User: What is the target, and where does the binder sit on it?

Reply: It is a putative competence-damage inducible protein from an Erysipelotrichaceae bacterium, possibly just one domain of it. The site comprises an exposed strand and the helices beside it.

User: Here is the target: MNAKELSAIFRSSGRTLGAIESLTGGLFCETITSVPGASHFFKGGIVTYMTEEKVRLLNISYEEVDKYGVVSEQIASLMASRGARMLSTDYCVSFTGNAGPETMEGKPVGTVYIGFYCYNKVSVYHFELKGTRDEIRKECVNRAIDILAQLISTNN

And the starting design, a 68-residue minibinder: SEEERRREAEELERIALATVKGLPPGTIIIDVFQYDLETDRFRYRIRFTFIITEDGIVVERERVDDDR

Predicted starting complex, target first:
């Protein structure tokens, strides 16, 4: 599944998509908007790269960050649900994790959590990816596109 | 219900399987965490173990429901 194919599915469905990115740094948003016509379904995204931006923009508490860490299923879930609310989208994807080259929060390089909001539920997928920093970030985007395509097809 | 739980698990398995197709032989673990937004509560985790061989992919799954 690629961004062009996902765009066609979303546009035909009448549903909207938003994104909240951390480790991917805007790469998902860039990938989606690179396809002409993305404005028909993609409402936008927010890069909450530093911890304080997750707190300030998404109203995630420092207590939650301290308890779970930002590389976690709990924070990925909050990012997806708060992002959907903020952007008023039917679907929202979130990305948090460790692209390397160093460990982060005691997590190995390639530990990533990708959250998916839809239909008043959130699913978070935990992956242990291999590769360079750039390869891990790209793989996050590729996996998110595949999962989104499945989610929207299932709800048809 | 038991049928609803089975359908949900099969759906998640199909979605997770799509992310590992075309990968080289090996073992891949994907955890999927489910949350209910009305209660903002963790519901459960399903662990999928994909064993990828030259002959195909074997899937094992383990579900841990929300415990009270």

How do they meet?

Reply: The binder's first strand pairs with the target's strand from Val122 to His126, while its first helix lies against the target's Ile147, Gln150 and Thr154. Every structure and outcome here is a computed prediction, not a measurement.

User: Taking this as the working design, which way would valine in place of Leu37 move binding?

Reply: Upward, by prediction, so this mutant becomes the working design. In the binder's loop after the first strand, leucine packs against the target's Ser81, Tyr117, Asn120, Lys121 and Val122. Valine gives up Val122 but keeps the rest, along with the backbone hydrogen bond to Asn120. The shorter side chain may fit more comfortably.

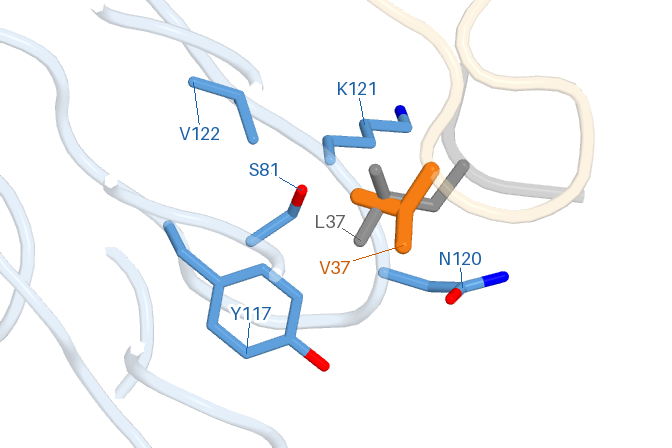
Valine in place of Leu37 beside the target's Ser81, Tyr117 and Asn120, with the old side chain gray, the new one orange and target residues blue. These views use one predicted model apiece and draw its polar contacts as dashes; the description keeps to bonds found in a majority of the models.

User: How would the binder fare with valine in place of Ile30?

Reply: Likely on par with the working design, so isoleucine stays. Both pack against the target's Phe127 from the first strand, suggesting that isoleucine's extra carbon adds little.

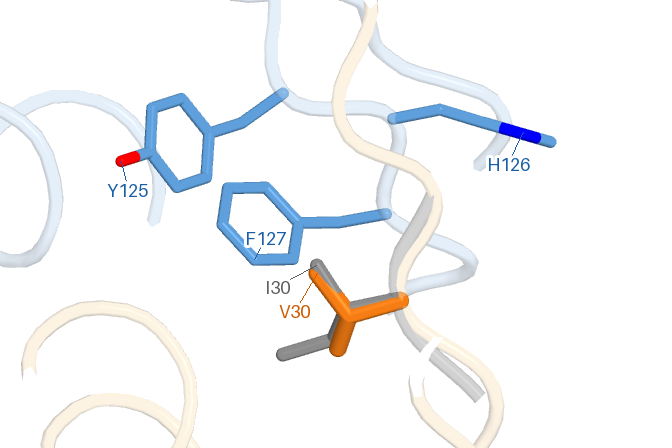
Valine in place of Ile30, with the target's Tyr125, His126 and Phe127.

User: Good or bad for binding: alanine in place of Asp31?

Reply: Bad, the prediction says, and aspartate stays. This strand position keeps its backbone hydrogen bond to the target's His126, so the contacts don't explain the drop.

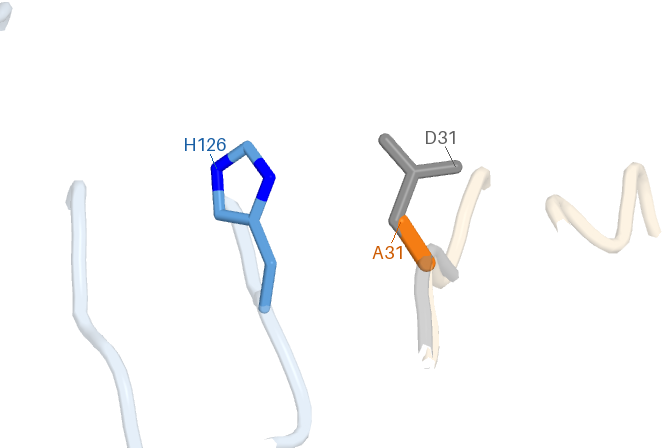
Alanine in place of Asp31, with the target's His126.

User: In what direction, if any, would tyrosine in place of Phe33 shift binding?

Reply: It is predicted to stay put, and the mutation is dropped. Either ring, midway along the first strand, rests on the target's Glu73 while the backbone bonds to Val124. The added hydroxyl finds no steady partner.

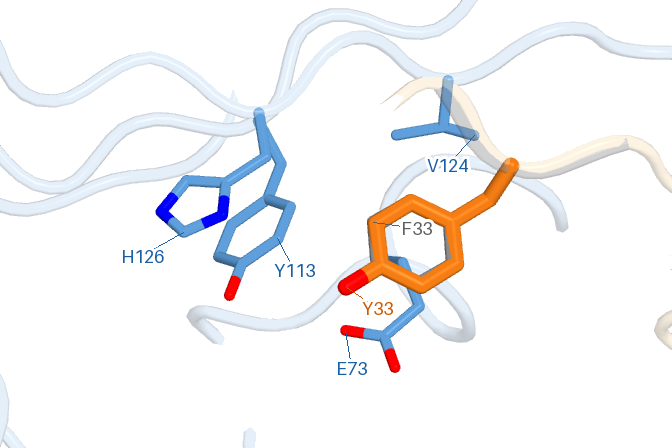
Tyrosine in place of Phe33, with the target's Glu73, Tyr113, Val124 and His126.

User: Were the binder to carry arginine in place of Phe33, how would it do?

Reply: Likely far worse, so phenylalanine remains. Arginine keeps the Glu73 packing and the Val124 backbone bond, and even adds a salt bridge to Glu73, while the binder's Glu38 settles against the target's Asn120. Those gains don't account for the loss. Perhaps confining a charged group here costs more than the salt bridge repays.

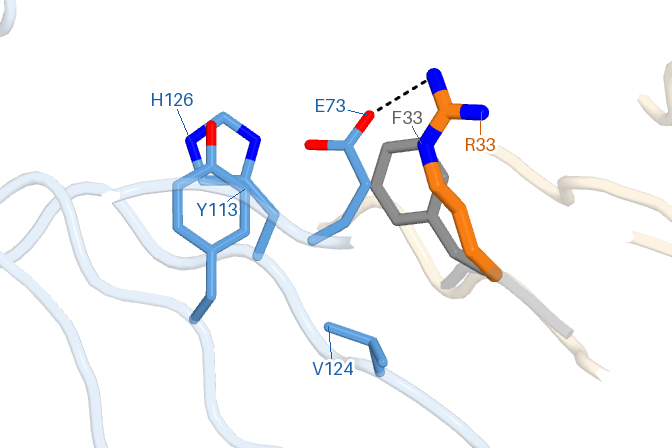
Arginine in place of Phe33, with the target's Glu73, Tyr113, Val124 and His126.

User: Is leucine in place of Ala18 good or bad?

Reply: Neither, as modelled, and alanine stays. From the first helix, both touch the target's Gln150. The binder's Thr19 also reaches the target's Arg143, without apparent benefit.

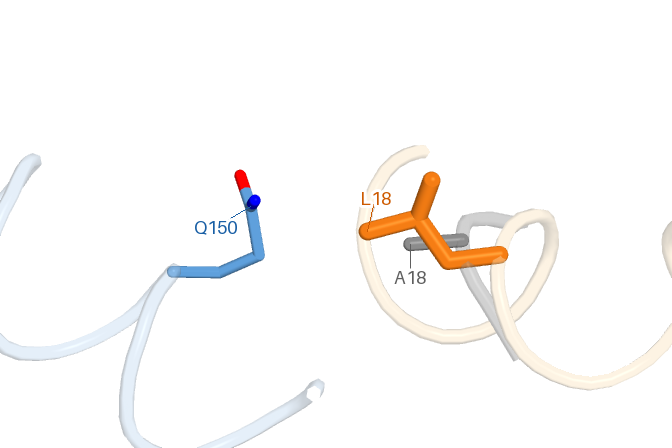
Leucine in place of Ala18, with the target's Gln150.

User: Which way would isoleucine in place of Phe33 take binding?

Reply: Downward, by prediction, so it is not kept. Isoleucine retains the Glu73 contact and the backbone bond and adds packing on the target's Val124, while the binder's Arg45 forms a salt bridge with Glu73. Its branched shape may suit this spot less than a flat ring, though no lost contact shows that.

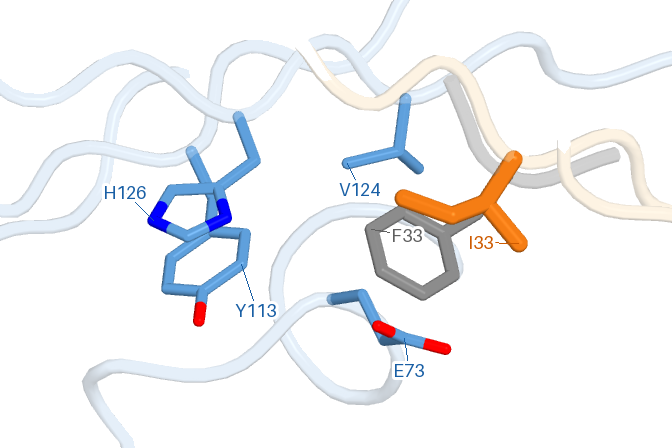
Isoleucine in place of Phe33, with the target's Glu73, Tyr113, Val124 and His126.

User: How would histidine in place of Val32 compare with the working design?

Reply: Likely worse, and valine stays. On the first strand, valine packs against the target's Tyr125. Histidine does too, and adds packing and a hydrogen bond with Ser123. Nearby contacts rearrange, however. Some form, including a hydrogen bond from the binder's Asp31 to the target's His126, but the binder's Gln34, Tyr35 and Val37 lose packing on Ser123, Val124 and Ser81, respectively. The larger, polar ring may unsettle the strand.

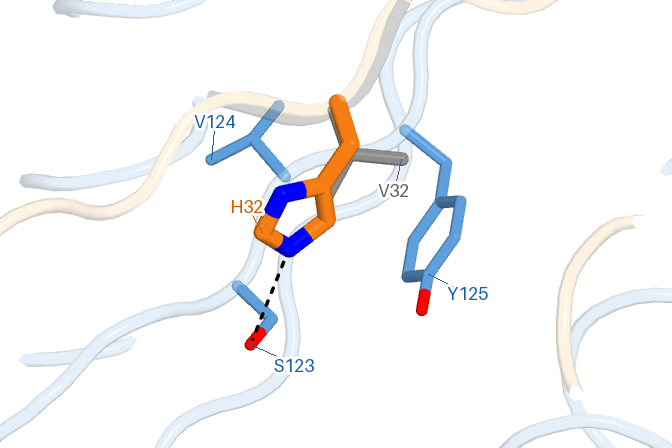
Histidine in place of Val32, with the target's Ser123, Val124 and Tyr125.

User: Good or bad: threonine in place of Ala18?

Reply: Neither is expected, so alanine remains. Threonine lies against the target's Gln150 much as alanine does. A salt bridge appears between the binder's terminal Arg68 and the target's Glu73, to no evident effect.

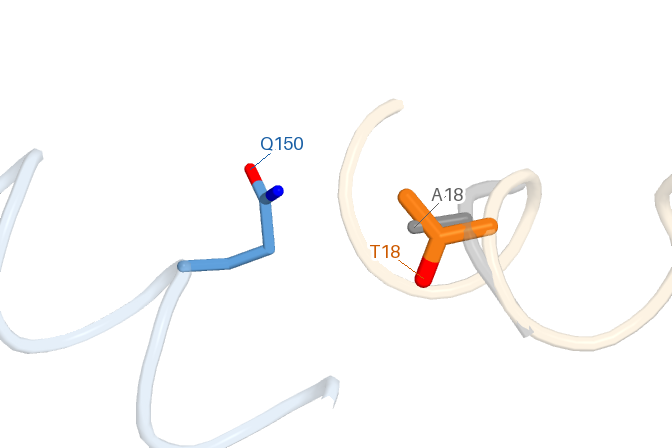
Threonine in place of Ala18, with the target's Gln150.

User: Would glutamate in place of Leu12 move binding either way?

Reply: No shift is predicted, and leucine stays. From the first helix, leucine only grazes the target's Ser123 and Tyr125, and glutamate only Tyr125. So marginal a position probably has room for a charge.

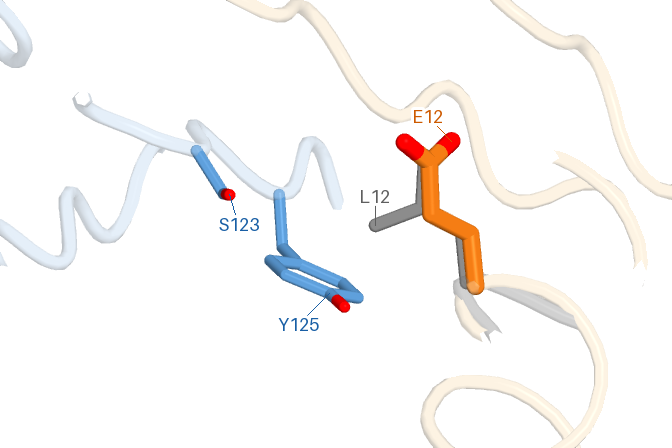
Glutamate in place of Leu12, with the target's Ser123 and Tyr125.

User: How would a mutant fare with phenylalanine in place of Leu12, threonine in place of Arg14, alanine in place of Phe33 and lysine in place of Glu38?

Reply: Likely on par, so none is carried forward. In the helix, Phe12 now packs on the target's Ser123, while Thr14 loses arginine's hydrogen bonds to Gln150 and Thr154. Ala33 keeps the Glu73 contact and Val124 backbone bond, and loop position 38 still just brushes Asn120. The binder's Gln34 moves from the target's Ser123 to Lys121, and its Tyr35 and Arg45 make polar contacts with Glu73. Gains may mask losses, but a ring at position 33 is apparently dispensable in this company.

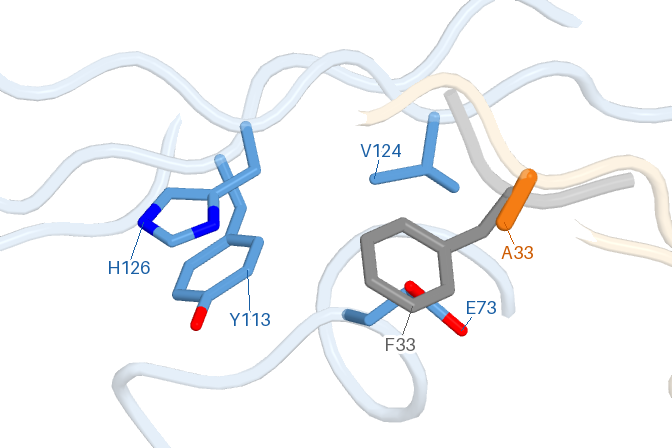
Alanine in place of Phe33, with the target's Glu73, Tyr113, Val124 and His126.

User: Is serine in place of Ala18 good or bad for binding?

Reply: Neither, by prediction, and the working design is unchanged. Alanine's packing on the target's Gln150 fades to a glancing touch. With leucine and threonine also neutral, this position looks permissive.

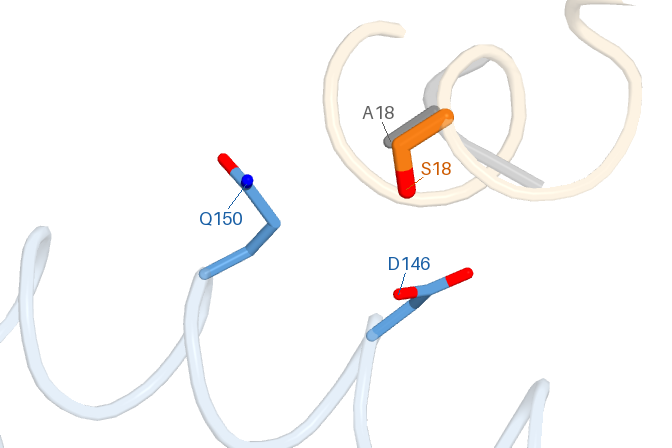
Serine in place of Ala18, with the target's Asp146 and Gln150.

User: In what direction would valine in place of Gln34 send binding?

Reply: Upward, as computed, and it joins Val37 in the working design. Glutamine packs against the target's Ser123 and hydrogen bonds to it, whereas valine packs on Lys121. Valine favors strand geometry, so it may steady the pairing strand enough to outweigh the lost bond.

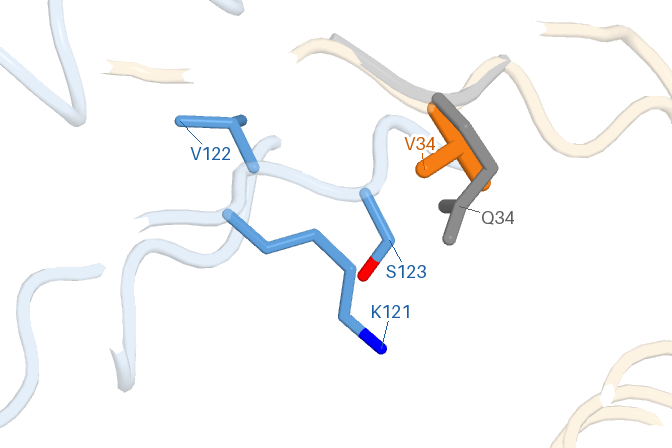
Valine in place of Gln34, with the target's Lys121, Val122 and Ser123.

User: How would the binder do with serine in place of Ala18, glutamine in place of Gly26, glutamate in place of Asp40 and proline in place of Asp67?

Reply: Likely better, and all four enter the working design. Ser18 now hydrogen bonds to the target's Gln150. Gln26, at the start of the first strand, comes just within reach of Lys130. Glu40, on the second strand, loses aspartate's faint touch on Leu78, and position 67, in the tail, has no steady contact either way.

Elsewhere, the binder's Glu8 gains a salt bridge to the target's Lys121, and Glu11 a hydrogen bond to Thr154. Its Tyr35 shifts from Val124 to Val122, Thr19 leaves Ile147, and Val34 leaves Lys121. No single mutation can take the credit, and serine alone was neutral in the earlier design.

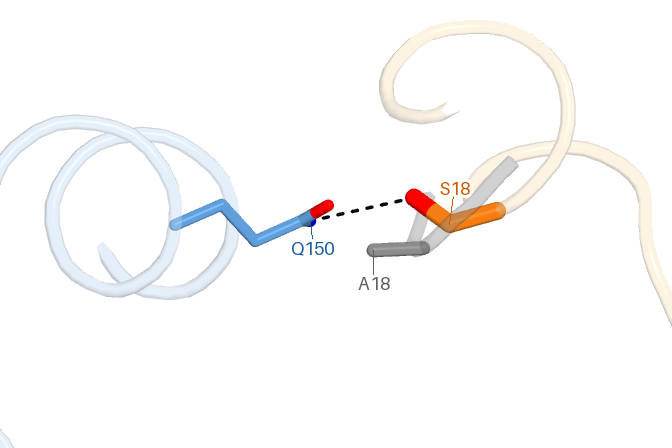
Serine in place of Ala18, with the target's Gln150.

User: Good or bad: glutamine in place of Glu11?

Reply: Neither, in the prediction, so glutamate stays. Glutamine keeps the helix's packing on the target's Thr154 but loses the hydrogen bond, which suggests that bond contributes little.

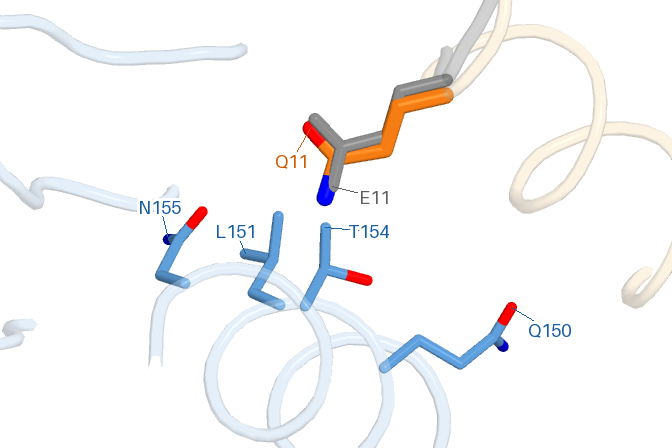
Glutamine in place of Glu11, with the target's Gln150, Leu151, Thr154 and Asn155.

User: On this working design, would tyrosine in place of Phe33 move binding?

Reply: It is again expected to hold level, and phenylalanine stays. Packing on the target's Glu73 and the backbone bond to Val124 are unchanged.

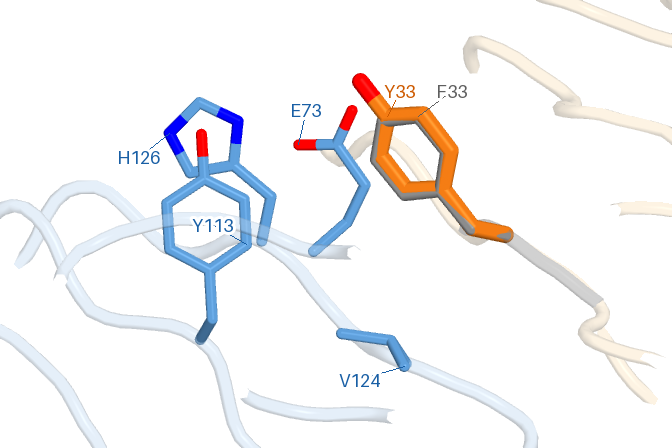
Tyrosine in place of Phe33, with the target's Glu73, Tyr113, Val124 and His126.

User: Were the binder to carry threonine in place of Phe42, how would it fare?

Reply: Likely far worse, so phenylalanine is kept. Its ring reaches from the second strand to the target's Glu73 and Gln74, while threonine makes no steady contact. The binder's Val37 also loses its backbone bond to Asn120, Arg43 stops packing on Lys121, and Glu40 nears the target's like-charged Glu64. New packing of Tyr35 on Gln74 and Thr19 on Ile147 does not appear to compensate. The ring probably braces this end of the interface.

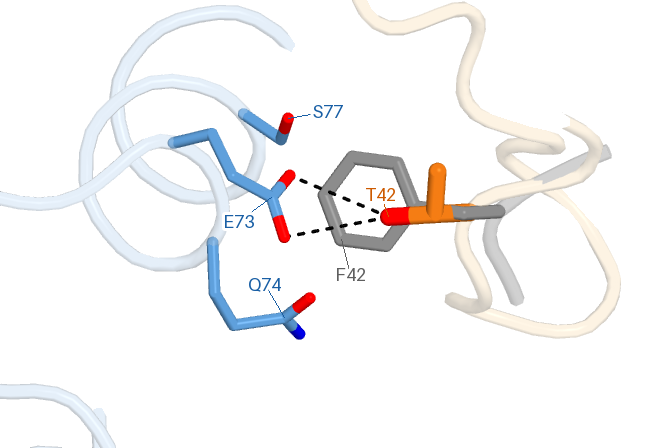
Threonine in place of Phe42, with the target's Glu73, Gln74 and Ser77.

User: Which design comes out best overall?

Reply: The one carrying Ser18, Gln26, Val34, Val37, Glu40 and Pro67. It is predicted to bind far better than the start, with a confidently modelled interface.

Its sequence is: SEEERRREAEELERIALSTVKGLPPQTIIIDVFVYDVETERFRYRIRFTFIITEDGIVVERERVDDPR

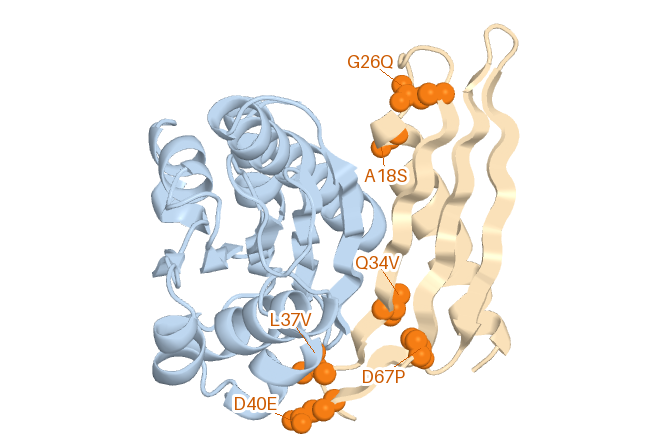
The final complex, with the target pale blue, the binder pale orange and side chains that differ from the start as orange spheres.

User: What does this target want from a binder?

Reply: The predictions favor backbone pairing from binder positions 31, 33, 35 and 37 to the target's His126, Val124, Val122 and Asn120. Along that stretch they prefer aspartate at 31, compact valines at 32, 34 and 37, and phenylalanine or tyrosine at 33, though alanine passes there alongside other mutations. They also favor a large ring at 42, against the target's Glu73 and Gln74.

The binder's Ile15, Thr19 and Tyr35, never varied, add packing on the target's Tyr125, Phe127 and Ser77, respectively. Position 30 takes isoleucine or valine, and 11, 12 and 18 tolerate the changes tried.

The predictions argue against alanine at 31, histidine at 32, isoleucine at 33 and, most strongly, arginine at 33 or threonine at 42. A new salt bridge or hydrogen bond is not enough by itself to improve predicted binding here.